Reading a Helical Binder's Contacts with GTP Cyclohydrolase 1 Type 2 Homolog

The target is a bacterial GTP cyclohydrolase 1 type 2 homolog, and the binder is a small helical protein of 63 residues.

Target sequence: MTIQDVYNKIDQAAPFSLAMEFDNPGLLVGDPSEEVNGALVALDVTDEVISEAVSRGANLIVTHHPVIYSPLKRVTSDLLVWKLVRENLSVISAHTNLDIARGGVNDILAEKLALSGVETLPPDHMVRVGTVERGMTPPEFAYYVKRMLELPAVRYCDGGQAVERVAVCGGSGGSCLEEVIASGAQAFVTGDVKHSVMLEAVHRGITLIDAGHYGTEHHVLGYLSGLVRDALGGDAVAIARSDADPATVI
Starting binder sequence: DEEEEEEEEEEEELLFLIKILKVMIWSNGNKEWAPILETKIKNGITLEEIQDLIAEFQEELDQ

Structure prediction before any mutation:
Amino acid sequence: MTIQDVYNKIDQAAPFSLAMEFDNPGLLVGDPSEEVNGALVALDVTDEVISEAVSRGANLIVTHHPVIYSPLKRVTSDLLVWKLVRENLSVISAHTNLDIARGGVNDILAEKLALSGVETLPPDHMVRVGTVERGMTPPEFAYYVKRMLELPAVRYCDGGQAVERVAVCGGSGGSCLEEVIASGAQAFVTGDVKHSVMLEAVHRGITLIDAGHYGTEHHVLGYLSGLVRDALGGDAVAIARSDADPATVI
Amino acid sequence: DEEEEEEEEEEEELLFLIKILKVMIWSNGNKEWAPILETKIKNGITLEEIQDLIAEFQEELDQ
Repeated sequence: MTIQDVYNKIDQAAPFSLAMEFDNPGLLVGDPSEEVNGALVALDVTDEVISEAVSRGANLIVTHHPVIYSPLKRVTSDLLVWKLVRENLSVISAHTNLDIARGGVNDILAEKLALSGVETLPPDHMVRVGTVERGMTPPEFAYYVKRMLELPAVRYCDGGQAVERVAVCGGSGGSCLEEVIASGAQAFVTGDVKHSVMLEAVHRGITLIDAGHYGTEHHVLGYLSGLVRDALGGDAVAIARSDADPATVI
Repeated sequence: DEEEEEEEEEEEELLFLIKILKVMIWSNGNKEWAPILETKIKNGITLEEIQDLIAEFQEELDQ
């Protein structure tokens, strides 16, 4: 089984053509004709994930976040790309295509929160909106999110409305606030929320929960590793033990 | 021996630099450079040639 076979399996489930125009998903490092000896799945490429791949004899890393976001003018020995190439590691990333895809990041996030009647929001169909089983006050909903996502903490601001209709967008989704408002949701669950976005949410009557970038996305790794395993037809796939939230809450 | 070891090191560095330039070219969406590199690889590109191509590509990007 080749790197192209893994690429094709991911593309069938989360077409790379779904990705946002600014995005850089796909095969970012490596050769599609190369045989896969083993694969490691992580949210990000890190020094620790690279070391783990090497120690396991894996030659493919599959991530949600691209290891190359912007065009490279220079590749120096301090860059992860340098290390990847030195260690003969390939990288496939499924990013906003996986956020948008049915069964991907945001459908899994909606499922983790037990939302029903889940729909996507225009124009990008990235944000999911659904209904909680029982209406909650904003503080009750914040605790619900913390519990359901099994997080040590969340940050939230109180929009002043009972929460029944909930929007979700894993990762850094604060820019989607207008779509959330237009949908009629009373609450929005996302990560990496800026102060100004929280002020706007309160002003507009939206309860906004910041559940962290890692906390809203990492559950997709089970799905992503399943796709890779199906492509390879075996047990030569693992979720990186070193995959972790870089942030610590005290 | 020393000569064989030097040839192995040179070939390893050549392959490494080819991969580096491929990543740089692709990340920049450069449709013109990819065929140039592929032709030179097919014709037996040398370590000096790949080093020169990398420098040339970087200079083009700096403008």

Every structure and every effect described here comes from computation, a score on a predicted interface, and none has been tested by experiment.

The first candidate makes four replacements on helix 1 of the binder: E13P, F16Y, M24F and N28D. In the starting design, which is the first baseline, E13 forms a salt bridge with the target's R86, and F16 packs against the target's W82, V85 and R86. M24 rests on the target's V75, while N28 packs on the target's P71 and hydrogen-bonds to the backbone of L72. Logged E13P, F16Y, M24F and N28D. Predicted affinity for the target: much worsened. The model finds no trustworthy placement for the variant, so no new contacts can be read. One likely contributor is P13, since proline fits poorly inside a helix and carries no charge to pair with R86. The starting design remains the baseline.

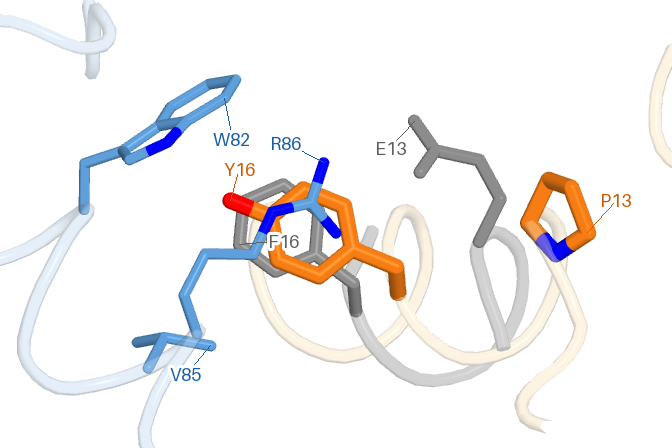
F16Y and E13P near the target's W82, V85 and R86, with the old side chains in gray, the new ones in orange and the target's residues in blue; the variant is laid onto the earlier design's pose. The close-ups each come from a single predicted structure, whose polar contacts are dashed; the text counts only contacts that most of the models share.

The next candidate pairs two conservative replacements on helix 1, V23I and M24L. V23 makes only glancing contact with the target's L28, I68, L72 and V81, and M24 packs on the target's V75. The interface with the target after V23I and M24L is, by prediction, about as stable as before. I23 now packs on the target's V81, and L24 reaches L72, K73, R74 and V75. Elsewhere, the binder's W26 gains contact with the target's I68, and its Q58 with R74. All four side chains at the edited positions are nonpolar and not very different in size, which may be why the extra contacts bring no clear gain. The baseline does not change.

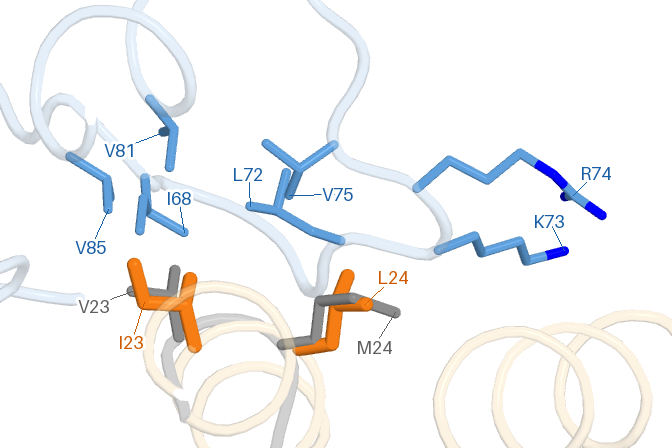
V23I and M24L beside the target's I68, L72, K73, R74, V75, V81 and V85.

A third candidate combines E13D, F16W and S27A on helix 1 with L61M on helix 3. The baseline's E13 pairs with the target's R86, and F16 covers W82, V85 and R86. S27 packs on the target's P71 and L72 and hydrogen-bonds to the backbone of L72, and L61 packs on K73. Our calculations indicated that E13D, F16W, S27A and L61M together strongly disfavored complex formation with the target. The model again gives no reliable pose. Tryptophan is bulkier than phenylalanine, so W16 may not fit the space that F16 fills, though the four changes cannot be separated. The starting design is kept.

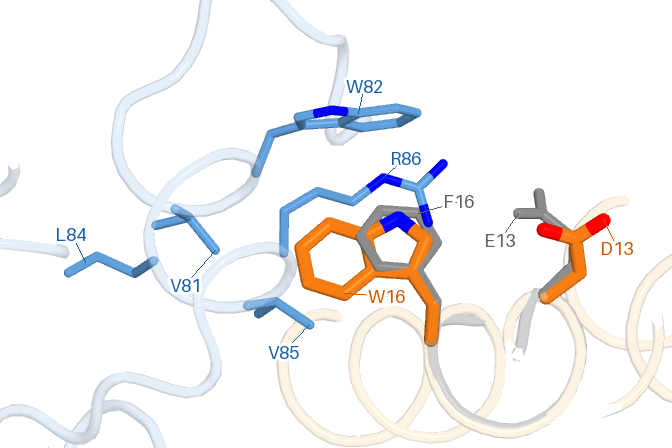
F16W and E13D near the target's V81, W82, L84, V85 and R86, with the variant laid onto the earlier design's pose.

Two replacements on helix 1 follow, E11Q and W26Q. E11 has no steady contact with the target, and W26 only grazes the target's L27. The E11Q and W26Q variant probably binds more strongly, according to the prediction. Q11 still touches nothing on the target, whereas the side chain of Q26 hydrogen-bonds to the backbone of the target's L27. A polar side chain may suit this spot because it can satisfy a backbone group that tryptophan was leaving alone, although the share owed to each edit is not isolated. Both replacements are carried forward, and this design becomes the baseline.

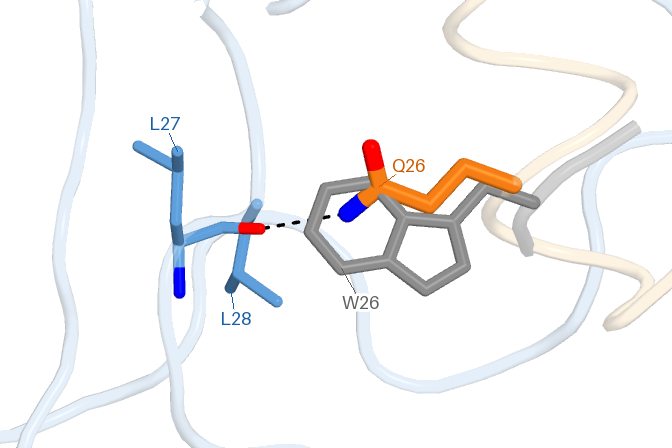
W26Q beside the target's L27 and L28.

From the new baseline, a candidate introduces Q26L and N28W on helix 1, and L61D and D62Y on helix 3. Q26 holds the backbone of the target's L27; N28 packs on P71 and hydrogen-bonds to the backbone of L72; L61 packs on K73; and D62 forms a salt bridge with R74. Relative to the running best, this set of replacements is predicted to weaken the association with the target. L26 packs on the target's L28, W28 keeps the bond to L72 while spreading over P71, L72 and K73, D61 has no steady contact, and Y62 packs on K73. M24 gains contact with L72, K73 and R74, but S27 loses L72. The added packing may not repay the lost hydrogen bond at position 26 and the lost charge pair at 62. The baseline holds.

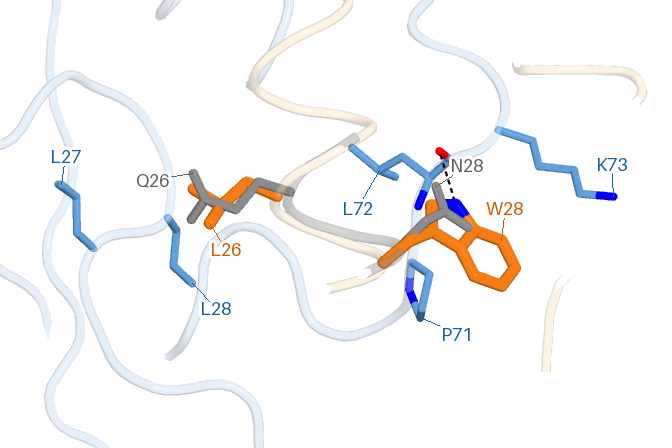
N28W and Q26L near the target's L27, L28, P71, L72 and K73.

The next candidate carries I20F, V23I and S27W on helix 1 with L61W on helix 3. I20 packs on the target's V75 and V85, and V23 lies loosely near several nonpolar residues. S27 contacts P71 and L72 and hydrogen-bonds to the L72 backbone, while L61 packs on K73. With I20F, V23I, S27W and L61W in place, binding to the target is predicted to be far weaker than for the running best. No dependable pose emerges. Three of the new side chains are large aromatics replacing smaller residues, so crowding is a reasonable suspicion, with no way to assign it to one position. The baseline stays.

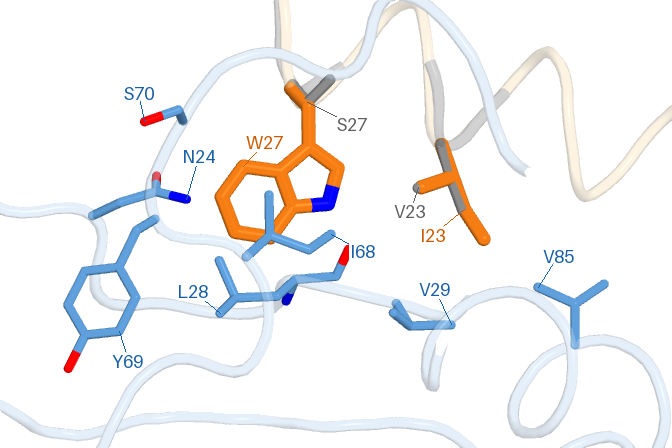
S27W and V23I near the target's N24, L28, V29, I68, Y69, S70 and V85, with the variant laid onto the earlier design's pose.

A smaller set on helix 1 comes next, E13D and I20Y. In the baseline, E13 forms its salt bridge with the target's R86, and I20 packs between V75 and V85. Logged E13D and I20Y. Predicted affinity for the target: much worsened. The model does not settle on a credible arrangement. Tyrosine is larger than isoleucine and adds a polar hydroxyl, which may suit a contact with two valines badly, but the shortened acid at position 13 could also contribute. Neither edit is kept.

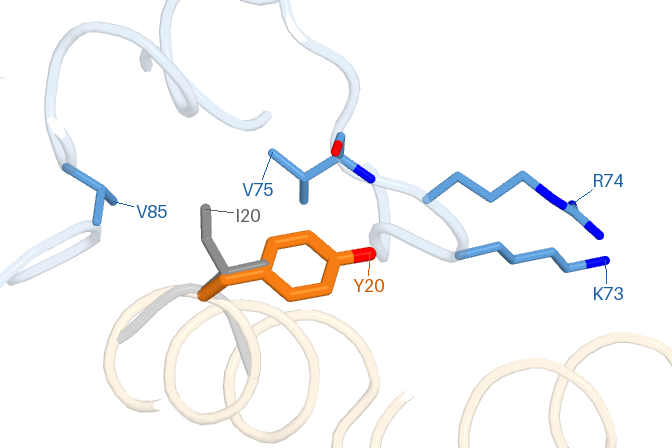
I20Y near the target's K73, R74, V75 and V85, with the variant laid onto the earlier design's pose.

Another candidate replaces one residue on each of two helices, F16H on helix 1 and L61F on helix 3. F16 packs on the target's W82, V85 and R86, and L61 packs on K73. The interface with the target after F16H and L61F is, by prediction, much less stable. Here too the pose is not reliable enough to show what the new residues touch. Histidine is more polar than phenylalanine and may cover the nonpolar part of this patch less well, though L61F is not ruled out as a cause. The baseline is unchanged.

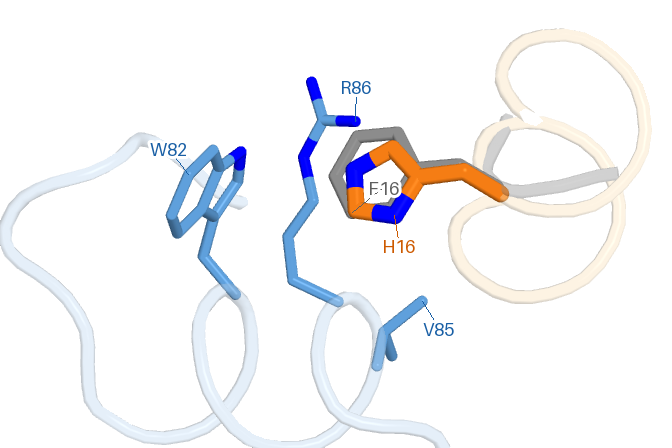
F16H beside the target's W82, V85 and R86.

The following candidate makes four replacements away from the interface: E6S, L17F and L21F on helix 1, and I41V on helix 2. None of the four original residues has a steady contact with the target. Our calculations indicated that E6S, L17F, L21F and I41V together favored complex formation with the target. The new residues do not touch the target either, so the contacts do not explain the gain. The nonpolar changes may instead affect how the binder's own helices pack, but that is only a guess, and no single edit can be credited. All four join the baseline.

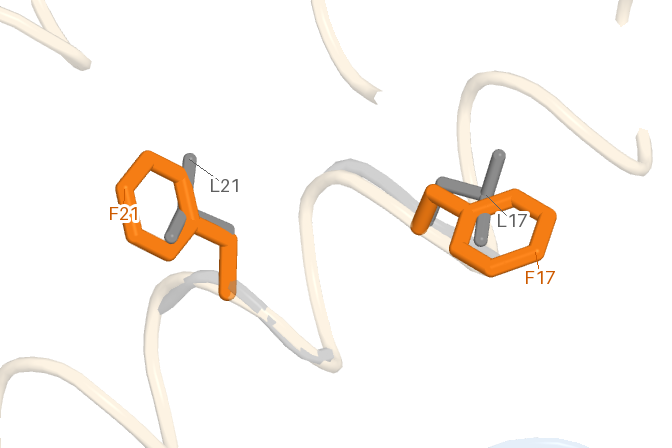
L17F and L21F on the binder's helix 1, where no target residue is close enough to be drawn.

With those edits in place, a candidate tests E13D, I20W and N28W on helix 1 and L61Q on helix 3. E13 pairs with the target's R86, I20 packs on V75 and V85, N28 packs on P71 and hydrogen-bonds to the L72 backbone, and L61 packs on K73. The E13D, I20W, N28W and L61Q variant probably binds much less strongly, by prediction. This time the contacts are visible. D13 keeps the salt bridge, W20 spreads over L72, V75, V81, W82 and V85, and W28 keeps its hydrogen bond and packs on P71 and K73. Q61 has no steady contact, M24 loses V75, and D62 loses its salt bridge with K73. The larger tryptophans may gain surface at the expense of their neighbors' fit. The baseline stands.

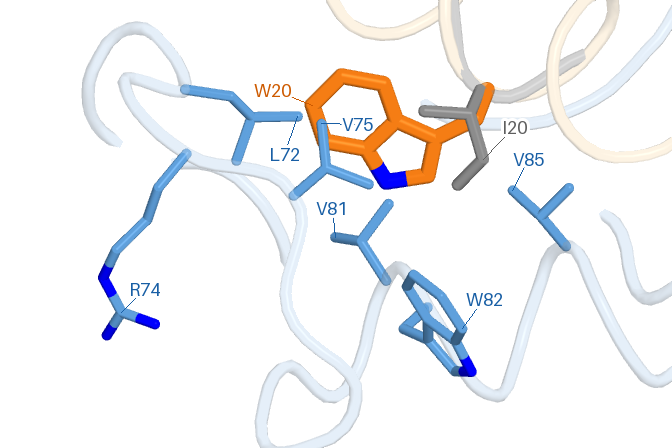
I20W near the target's L72, R74, V75, V81, W82 and V85.

Two neighboring positions on helix 1 change next, through M24L and S27Q. M24 packs on the target's V75; S27 packs on P71 and L72 and hydrogen-bonds to the backbone of L72. Relative to the running best, M24L and S27Q are predicted to weaken the association with the target. L24 reaches L72, K73, R74 and V75, while Q27 turns to other partners, hydrogen-bonding to the target's N24 and packing on I68. Q58 gains packing on R74, D62 gains a salt bridge with R74, and N28 loses P71. The wider reach of L24 apparently does not offset the loss of serine's close contacts. Neither replacement is adopted.

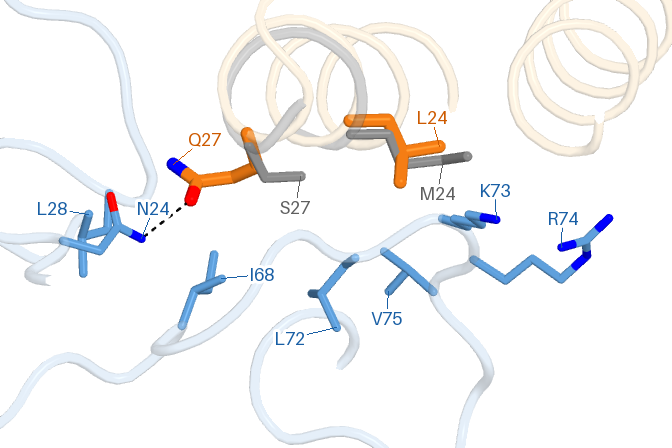
S27Q and M24L near the target's N24, L28, I68, L72, K73, R74 and V75.

A related candidate keeps M24 and combines S27Q on helix 1 with K40R on helix 2. S27 has the same contacts with the target's P71 and L72 as before, and K40 has none. With S27Q and K40R in place, binding to the target is predicted to be weaker than for the running best. Q27 hydrogen-bonds to the target's N24 and packs on I68 and L72, but the bond to the L72 backbone is gone. R40 still touches nothing, so the longer side chain at position 27 is the likelier source of the loss. The baseline remains.

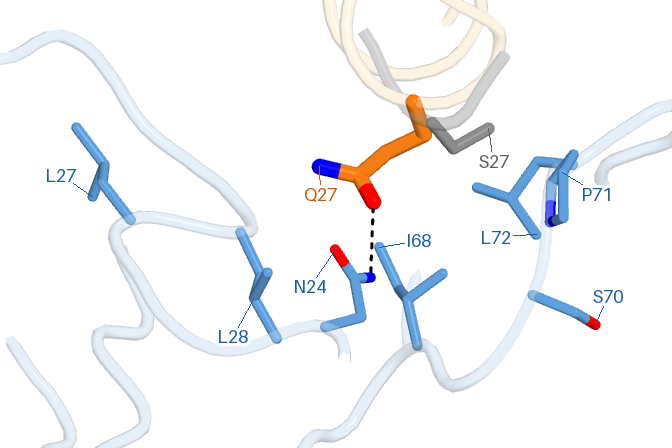
S27Q near the target's N24, L27, L28, I68, S70, P71 and L72.

The next set is E13A, M24I and S27D on helix 1 and Q58L on helix 3. E13 forms a salt bridge with the target's R86, M24 packs on V75, S27 contacts P71 and L72 and bonds to the L72 backbone, and the side chain of Q58 hydrogen-bonds to the backbone of K73. Logged E13A, M24I, S27D and Q58L. Predicted affinity for the target: much worsened. The model offers no convincing pose. Alanine has no charge with which to hold R86, which probably contributes, but three other contact residues change at the same time. The baseline is retained.

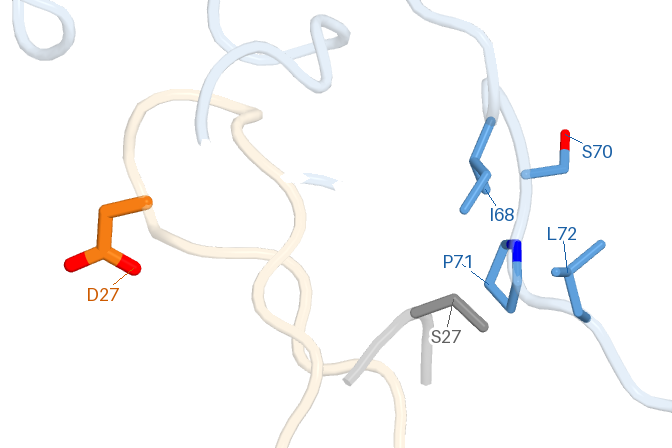
S27D near the target's I68, S70, P71 and L72, with the variant laid onto the earlier design's pose.

Position 27 appears again in a candidate with E4D and S27Q, both on helix 1. E4 has no steady target contact, and S27 sits against the target's P71 and L72. The interface with the target after E4D and S27Q is, by prediction, much less stable. Q27 again hydrogen-bonds to N24 and packs on I68, giving up serine's contacts, and D62 moves its salt bridge from K73 to R74. Losing the compact fit of serine may explain part of the drop, but D4 still touches nothing, and the contacts do not show why the loss is so large. The baseline is kept.

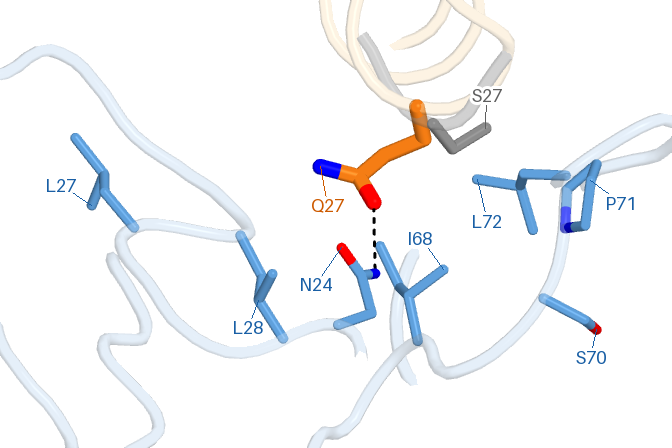
S27Q near the target's N24, L27, L28, I68, S70, P71 and L72, in the candidate that also carries E4D.

Tyrosine is then placed at two positions, as K19Y on helix 1 and Q58Y on helix 3. K19 packs on the target's V85 and hydrogen-bonds to N88, and Q58 hydrogen-bonds to the backbone of K73. Our calculations indicated that K19Y and Q58Y strongly disfavored complex formation with the target. No firm pose is available for the variant. Tyrosine is bulky and rigid beside the flexible lysine and glutamine it replaces, so it may be unable to renew both hydrogen bonds. The two effects cannot be told apart, and the baseline does not move.

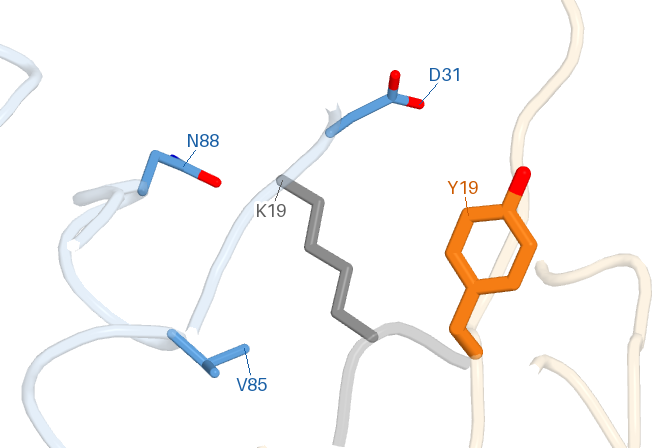
K19Y near the target's D31, V85 and N88, with the variant laid onto the earlier design's pose.

Another candidate joins D1S, in the loop at the start of the binder, to S27Q on helix 1. D1 does not touch the target, and S27 has its usual contacts with P71 and L72. The D1S and S27Q variant probably binds less strongly, by prediction. S1 makes no contact, Q27 hydrogen-bonds to N24 and packs on I68, and D62 exchanges K73 for R74. The new hydrogen bond evidently does not make up for what serine provided, if position 27 is indeed the cause. The baseline is unchanged.

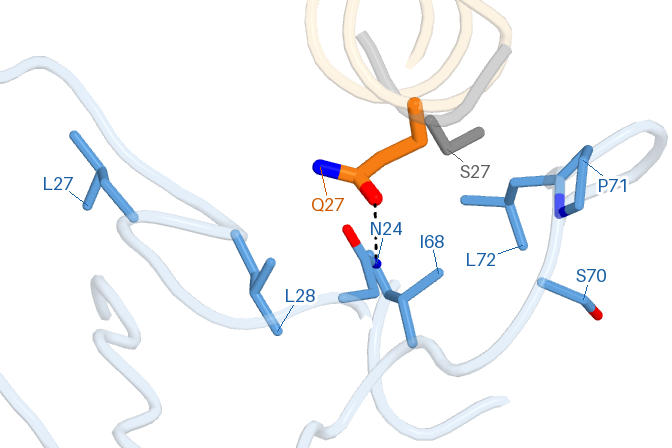
S27Q near the target's N24, L27, L28, I68, S70, P71 and L72, in the candidate that also carries D1S.

One more candidate changes E13R and N28L on helix 1. E13 is paired with the target's R86, and N28 packs on P71 while hydrogen-bonding to the backbone of L72. Relative to the running best, E13R and N28L are predicted to weaken the association with the target greatly. R13 has no steady contact, L28 keeps only the packing on P71, and D62 shifts its salt bridge from K73 to R74. Placing a positive charge where the target already presents R86 is likely unfavorable, and leucine cannot replace asparagine's hydrogen bond. Neither edit is carried forward.

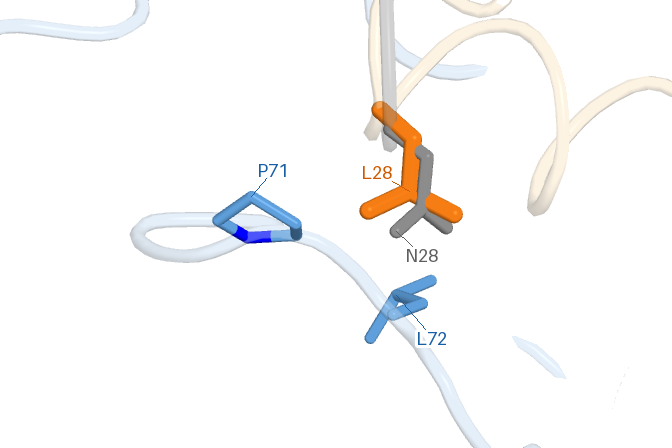
N28L beside the target's P71 and L72.

The best design overall is therefore the baseline set by E6S, L17F, L21F and I41V on top of E11Q and W26Q. It is predicted to be far better than the starting design.

Final binder sequence: DEEEESEEEEQEELLFFIKIFKVMIQSNGNKEWAPILETKVKNGITLEEIQDLIAEFQEELDQ

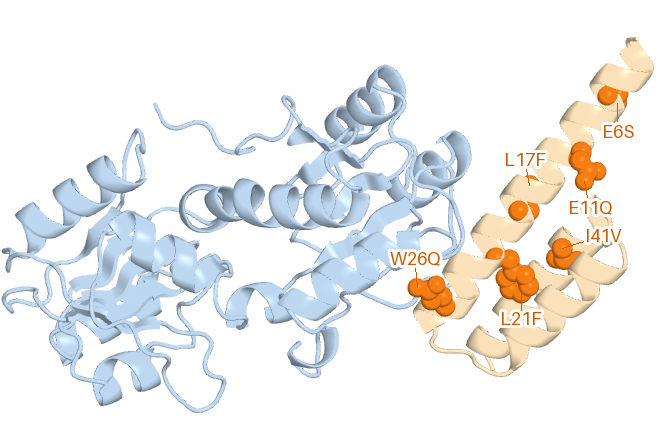
The whole final complex, with the target in pale blue, the binder in pale orange and the side chains that differ from the starting design shown as orange spheres.

Taken together, the predictions favor a binder whose helix 1 carries most of the interface. Position 13 wants a negative charge facing the target's R86, and glutamate is the safest choice: every set that changed it fared far worse, even one in which aspartate kept the salt bridge. Position 16 wants phenylalanine against W82, V85 and R86, since sets with tyrosine, tryptophan or histidine all fell far behind. Position 20 wants a compact nonpolar residue such as isoleucine beside V75 and V85, not a large aromatic. Lysine at 19 and glutamine at 58 are best left alone, although they were changed only in company.

Around the target's L27, P71 and L72, the predictions favor small or polar side chains that can bond to the backbone. Glutamine serves at 26, serine at 27 and asparagine at 28. The case for serine is the firmest, because glutamine there lost ground in every set, including three whose other edit touched nothing. Position 24 accepts methionine, and leucine looked equivalent in one pairing. On helix 3, leucine at 61 and an acid at 62, near K73 and R74, belong to the best design, but their separate worth is unproven.

What to avoid is bulk added for its own sake, lost charge pairs, and the assumption that more contacts mean a better design. Residues away from the target deserve attention too, since one of the two predicted gains came from edits that never touch it.